# Nanobody design against a transposase IS200-like protein

The target was a transposase IS200-like domain-containing protein from Candidatus Roizmanbacteria.

Target sequence: MPGRTHTFITGGVYHVYNRSIEGKKILTLEALCNKFLQIMWYYRSTASLLRLSNLFRLGNVFKKTYLKTVEDNSTFRVSILAYCLMPTHYHLLLRQNKNGGISHYVSQIQNSFTRYSNVKQKRSGPLFIHRFQSKPVVSDEVFKHVSRYIHLNSYSSGIVDNVFSYAWSSLHEYMEGGNPKWRLCDTVPLLQLFNQDKERYKKFILNNADYQKTLEICKYADRSHL

Starting nanobody, numbered sequentially along its chain: EVQLVESGGGLVQAGGFLRLSCELRGSTLKDYYIAWFRQAPGKEREFVAGMSGYADYAEFVKGRFTISRDNAKSTVYLQMSSLKPEDTAIYFCARSETRVASLLAAFYDYWGRGTQVTVSS

Co-folded model of the target and the binder:
Amino acid sequence: MPGRTHTFITGGVYHVYNRSIEGKKILTLEALCNKFLQIMWYYRSTASLLRLSNLFRLGNVFKKTYLKTVEDNSTFRVSILAYCLMPTHYHLLLRQNKNGGISHYVSQIQNSFTRYSNVKQKRSGPLFIHRFQSKPVVSDEVFKHVSRYIHLNSYSSGIVDNVFSYAWSSLHEYMEGGNPKWRLCDTVPLLQLFNQDKERYKKFILNNADYQKTLEICKYADRSHL
Amino acid sequence: EVQLVESGGGLVQAGGFLRLSCELRGSTLKDYYIAWFRQAPGKEREFVAGMSGYADYAEFVKGRFTISRDNAKSTVYLQMSSLKPEDTAIYFCARSETRVASLLAAFYDYWGRGTQVTVSS
């Protein structure tokens, strides 16, 4: 059964999500979550020609030059706009920058994480449901609410009582004085909708009226369609 | 410094015509993606039409509006026909730094001040 309802368009924004096979908790350990974020950081670049695990074998000078290219925004096949890692699933908000970028990116991050996790935990086989899900973000209103849904997922799923205490989402990149472990997101487009004011975004995140609209816009991502 | 200046708005009766102009000052059109958005009172800005090489149209204006460009004048036009009262809005011109289309206003870097279009019944 196909898991997508349409082809990814370059320039388009998509809510991309997948879950573990059999509901296994594959993203609970700090080391695994950090690795997943490192993998997300690395494979967004078309310059990531080497396996991440092989970087430590490079000479210092070449490695430094190589990583500068990997970090160059002009090489990104996708821009990460938001993310949340949950114990049994992940949510990404991605813009496709290059043709085929989203499909390639998701394949690379899932395959790389699966290899790492299998070796570390002495298992074999896939960790993720074969076909990831996606939904196009077709308006600025939808963009705001999907970002809210993703950033509140740890709270709405009951993992934390305070969403600002959850380390494995991009919410900290959108907060004044935030101290994110990774700087993965292009925060500019979303914050433009809030006059580049992180406090206005925080108020939006906390507003009960916006919560109901977020639920209606993001119903498609509920358990029956993961 | 890049500036986008809209003109051509006004009051028109339902079924009427208008042509909006967006002049880029401080830059040429090049291959930049230039789009028209509109904002009705109490609503978010919404995509109307855009182009770099070939034109894109929102479904609600398809067949009624035509976008075109004049590279020599660094100007993009929106020809509006069969206007309806629900077309009443401030119309904005926007440019992205990229050549890539977007339906989302969030991805446009330069904006004009807008021009008012009012369609009376």

All structures and binding effects were predictions from modelled interfaces, not measurements.

1. The first round tried S102→T/L104→N/A106→S in the nanobody's CDR3 loop. S102 had grazed target G11 and R95, L104 had rested against target V13, V137, V138, S139 and F143, and A106 had sat against target F143, P189 and L193, its backbone hydrogen-bonded to target D140. The swaps were predicted to weaken binding greatly and were dropped. The variant could not be placed reliably, perhaps because polar side chains suited this largely hydrophobic patch poorly.

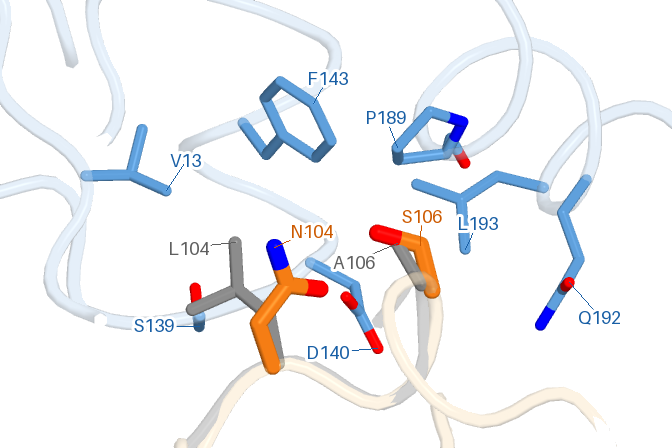
L104→N/A106→S overlaid on the earlier pose near target V13, F143 and P189, with old side chains gray, new ones orange and target residues blue. Only one of the repeated predictions is pictured each time, with dashes for its possible hydrogen bonds; some don't hold up in repeat predictions, and the text doesn't count them.

2. E97→Y replaced a CDR3 glutamate that had no lasting contact with the target. Predicted affinity was much higher, and this became the best design so far. Y97 hydrogen-bonded to target D186 and lay against target V188 and P189. Elsewhere, binder T98 and S102 gained hydrogen bonds to target R95, and binder L103 formed a backbone-to-backbone bond with target G11, while some contacts with target T10, V137 and D140 disappeared. Removing a negative charge near the acidic D186 may have mattered as much as adding the ring.

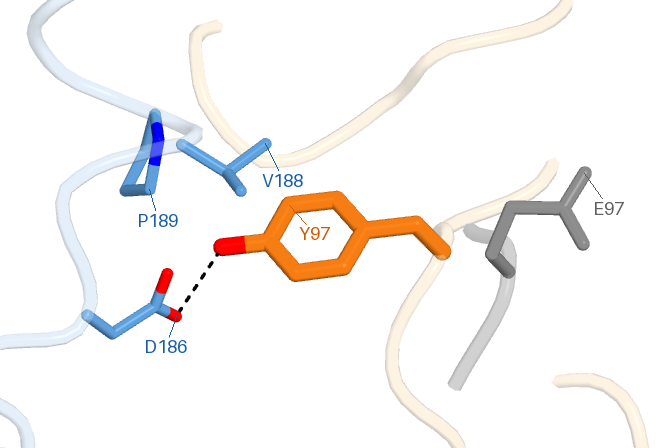
E97→Y beside target D186, V188 and P189, with the old binder overlaid on the new pose.

3. Y97→R/V100→R/A105→I changed that tyrosine, a valine touching target N97, and an alanine brushing target D140 and Q192. The variant was expected to be a much weaker binder and was set aside. R97 formed a salt bridge with target D186, and I105 contacted target D140. R100 touched target T10 and hydrogen-bonded to the backbone of target N97, but came close to target K98. Repulsion between those positive charges, or the lost bond from binder S102 to target R95, may have outweighed the gains.

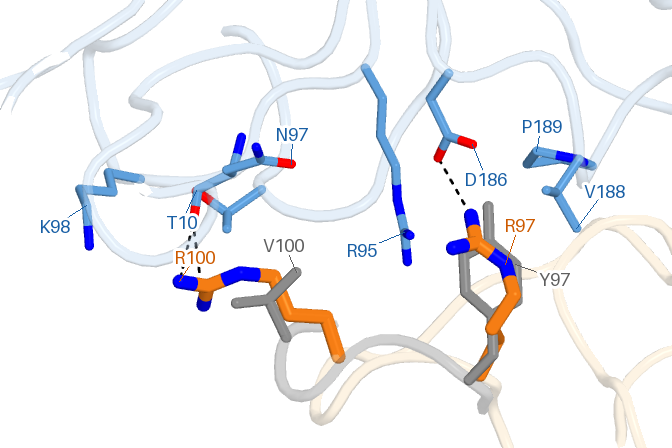
Y97→R/V100→R with target T10, N97, K98 and D186.

4. In V100→Y/A101→P, the valine had touched target N97, and the alanine had only skimmed target T10, G11 and R95. The pair was predicted to strengthen binding and was carried forward. Y100 hydrogen-bonded to the backbone of target N73, S74 and F76 and lay against target S74, R95 and N97, while P101 met target T10. The tyrosine ring may have fitted this site better, and proline may have steadied the loop, but their contributions were not separated.

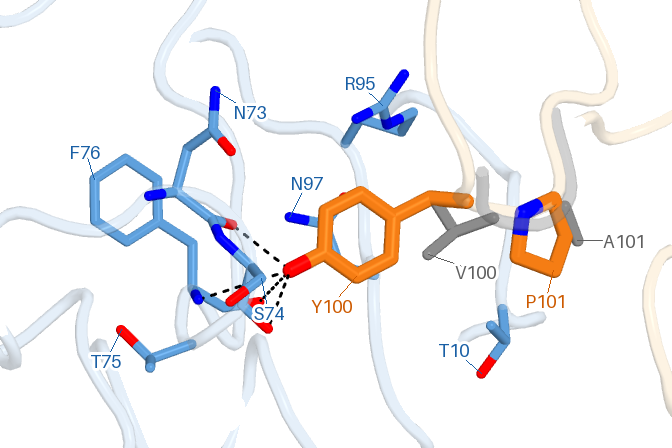
V100→Y/A101→P with target T10, N73, S74, F76, R95 and N97.

5. Y100→F removed the hydroxyl that had bonded to the target backbone at N73, S74 and F76. The swap was predicted to be harmless but brought no gain, so Y100 stayed. F100 rested against target N73, S74, R95 and N97, suggesting that the ring's fit mattered more than the hydrogen bonds.

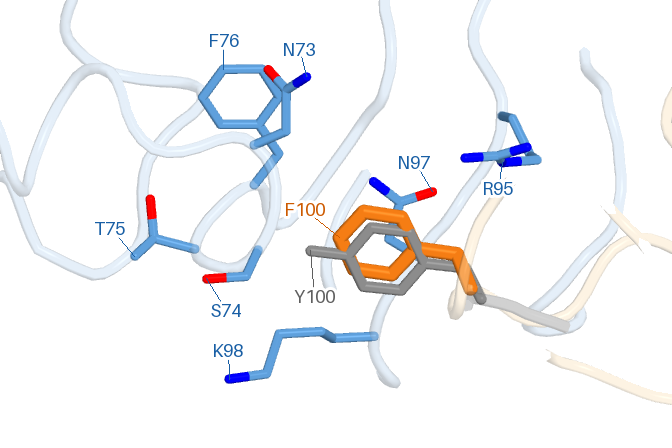
Y100→F with target N73, S74, F76, R95 and N97.

6. L103→T altered the CDR3 leucine that covered target G11 and G12 and shared a backbone hydrogen bond with G11. Predicted affinity was far lower, and leucine was retained. T103 made no lasting contact, binder Y100 lost its contacts with target F76 and R95, and binder S102 lost its bond to R95. The shorter, branched threonine probably could not cover the glycines, loosening the neighbouring loop.

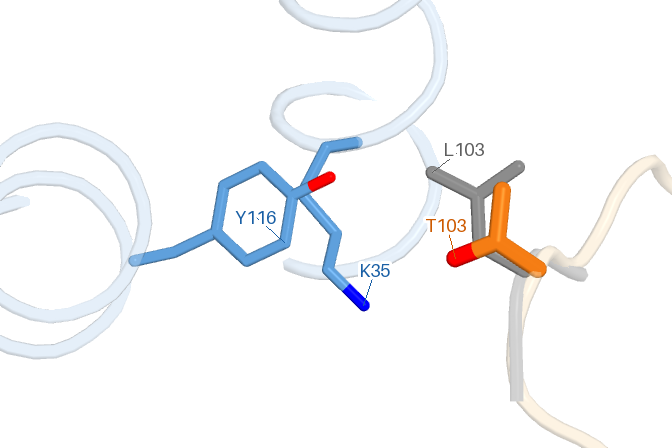
L103→T with target K35 and Y116, the old binder overlaid on the new pose.

7. L103→R/A105→R replaced the same leucine over target G11 and G12, along with the alanine lightly touching target D140 and Q192. The pair was predicted to weaken binding and was not kept. R103 preserved the backbone bond but no longer lay against the glycines, while R105 formed a salt bridge with target D140. The lost leucine packing may have cost more than the bridge returned.

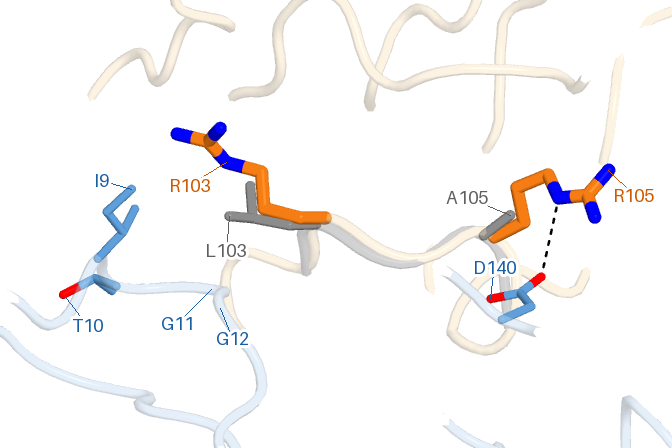
L103→R/A105→R with target G11, G12 and D140.

8. This round tried Y100→W/P101→V/L104→Q. Y100 had occupied the site around target S74 and N97, P101 had touched target T10, and L104 had sat against target V13, S139 and F143. The combination was predicted to be very harmful, leaving the best design so far unchanged. No dependable binding arrangement emerged. A polar glutamine on the hydrophobic patch was a plausible cause, as were tryptophan's bulk and the loss of proline's rigidity.

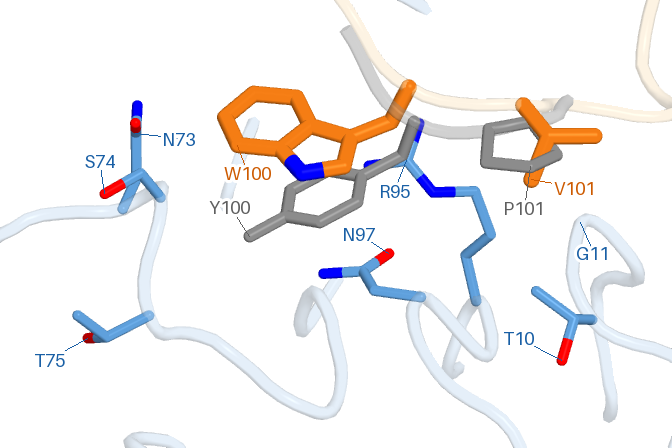
Y100→W/P101→V overlaid on the earlier pose near target T10, S74, R95 and N97.

9. D56→Y/S102→G/A105→R combined a CDR2 swap with two in CDR3. D56 had made no consistent contact, S102 had hydrogen-bonded to target R95, and A105 had grazed target D140 and Q192. The variant was expected to be a stronger binder and became the best design so far. Y56 settled against target T10, G102 only brushed target G11, and R105 stayed peripheral, without a salt bridge this time. Binder Y100 and F107 lost contact with target R95 and L81, respectively. The new ring contact or glycine's backbone freedom may have helped, though no swap could be credited alone.

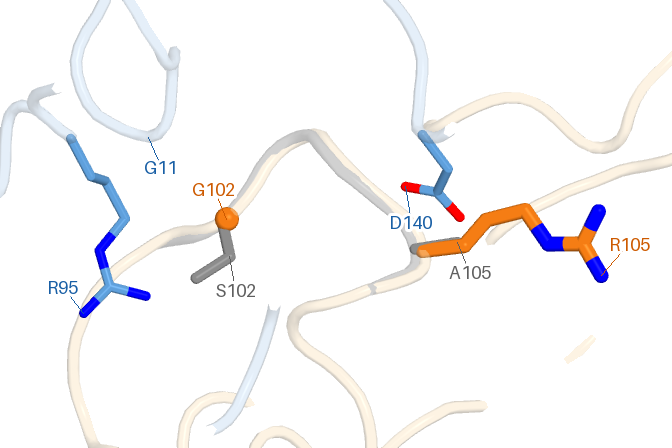
S102→G/A105→R with target G11, R95 and D140.

10. Y97→I/L104→H/D109→Y changed the tyrosine against target D186, V188 and P189, the leucine against target V13, S139 and F143, and a CDR3 aspartate skimming target Q192. Predicted affinity was much lower, and the swaps were discarded. The variant's position on the target was uncertain. As in rounds 1 and 8, a more polar residue had replaced L104, which suggested that this leucine was important without isolating its effect.

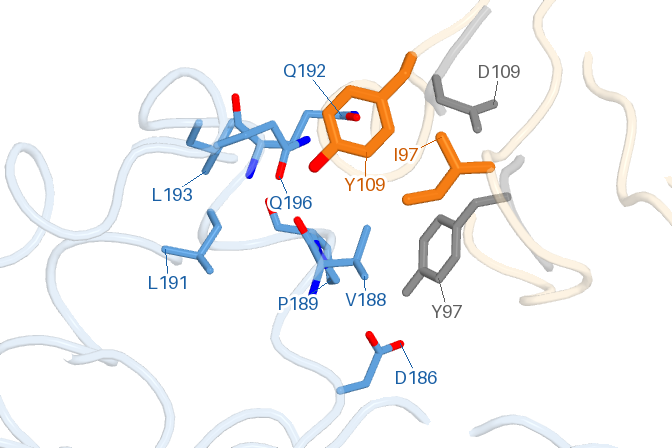
Y97→I/D109→Y overlaid on the earlier pose near target D186, V188, P189 and Q192.

11. Y56→H/Y97→T/D109→A replaced the ring at target T10, the ring at target D186, V188 and P189, and the aspartate near target Q192. Predicted affinity was about the same, and the swaps were not adopted. H56 and A109 made only glancing contacts and T97 had no steady one, while binder P101 gained contact with target G11 and binder F107 regained target L81. Either these gains compensated, or the tyrosines' contacts mattered less than they appeared to.

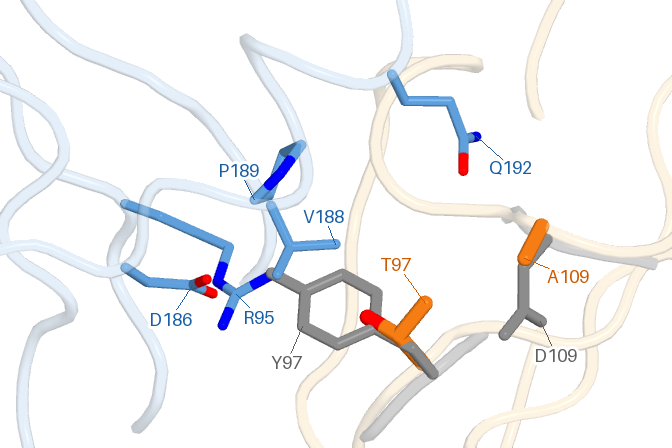
Y97→T/D109→A with target D186, V188, P189 and Q192.

12. Y54→D/L103→R changed a CDR2 tyrosine without stable target contacts and the leucine covering target G11 and G12. The pair was predicted to weaken binding sharply and was dropped. The modelled complex was too uncertain to show new contacts. Losing the leucine seemed the likelier cause, given its place in the interface.

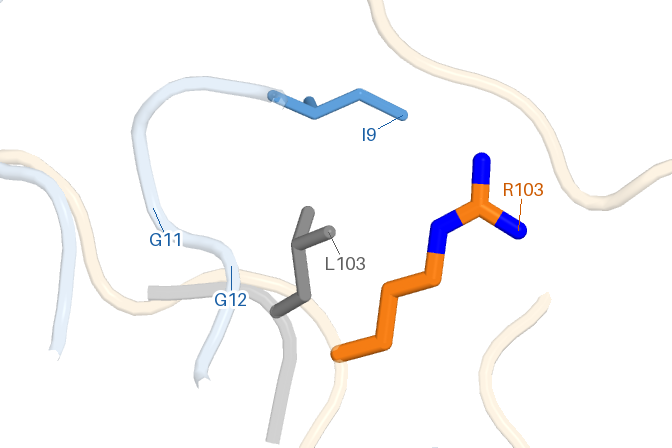
L103→R with target I9, G11 and G12.

13. L103→R was then tried alone, again replacing the leucine over target G11 and G12. It was predicted to be very harmful, and L103 stayed. The nanobody had no reliable placement, so this swap alone could have accounted for round 12. A long, charged side chain was probably a poor substitute for leucine's nonpolar surface against the glycines.

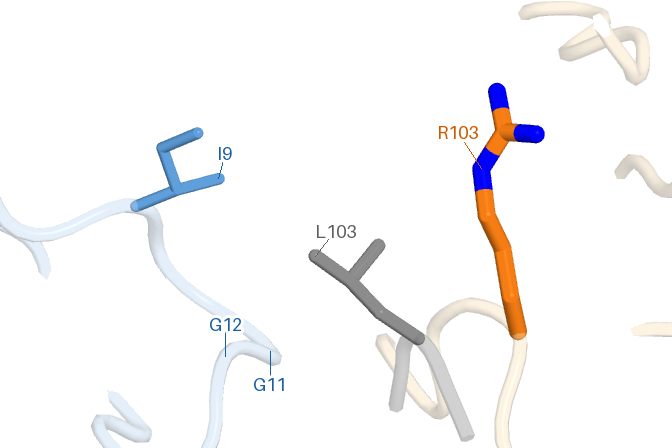
The single swap L103→R beside target I9, G11 and G12.

14. S52→N changed a CDR2 serine that had no persistent contact with the target. It was predicted to leave binding about unchanged and was not kept. N52 likewise stayed clear of the target, which probably explained the lack of effect.

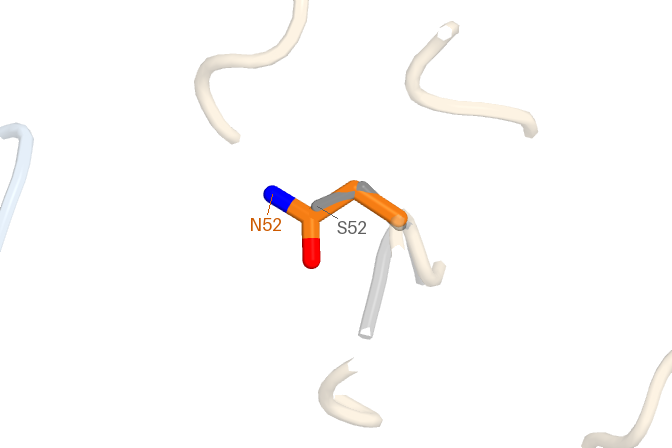
S52→N, with no target residue near enough to be drawn.

The best design overall came from round 9 and carried D56→Y/E97→Y/V100→Y/A101→P/S102→G/A105→R. Its interface was modelled with confidence, and its predicted affinity was much higher than the starting nanobody's.

Final sequence: EVQLVESGGGLVQAGGFLRLSCELRGSTLKDYYIAWFRQAPGKEREFVAGMSGYAYYAEFVKGRFTISRDNAKSTVYLQMSSLKPEDTAIYFCARSYTRYPGLLRAFYDYWGRGTQVTVSS

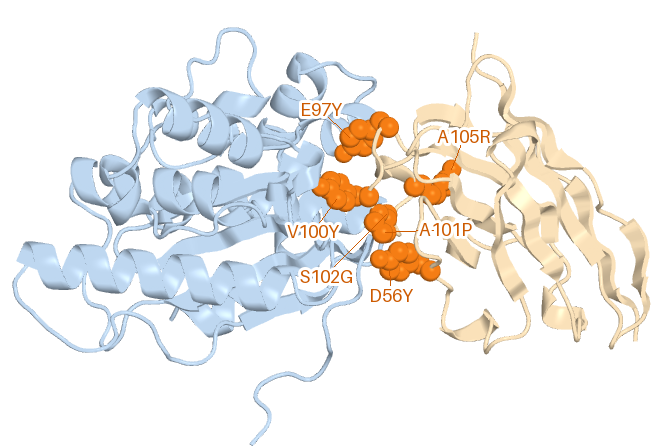
The whole final complex, with the target pale blue, the binder pale orange and side chains that differ from the start as orange spheres.

Against this target, the predictions favored an interface carried by CDR3 and built around nonpolar side chains. Binder L103 covered target G11 and G12, while binder L104, A106 and F107 shared the patch formed by target V13, F143, P189 and L193. Single swaps supported leucine at 103. The case for L104 and A106 rested on combined swaps, and F107 was never varied.

Around that core, the predictions favored tyrosine or phenylalanine at binder position 100, accompanied by proline at 101. At 97 they strongly preferred tyrosine to glutamate, although threonine was tolerated in one combination. Binder Y56, G102 and R105 were favored as a group. The predictions argued against threonine or arginine at 103 and, less directly, against polar residues at 104 or a positive charge near target K98. Neither variant that gained a salt bridge had higher predicted affinity.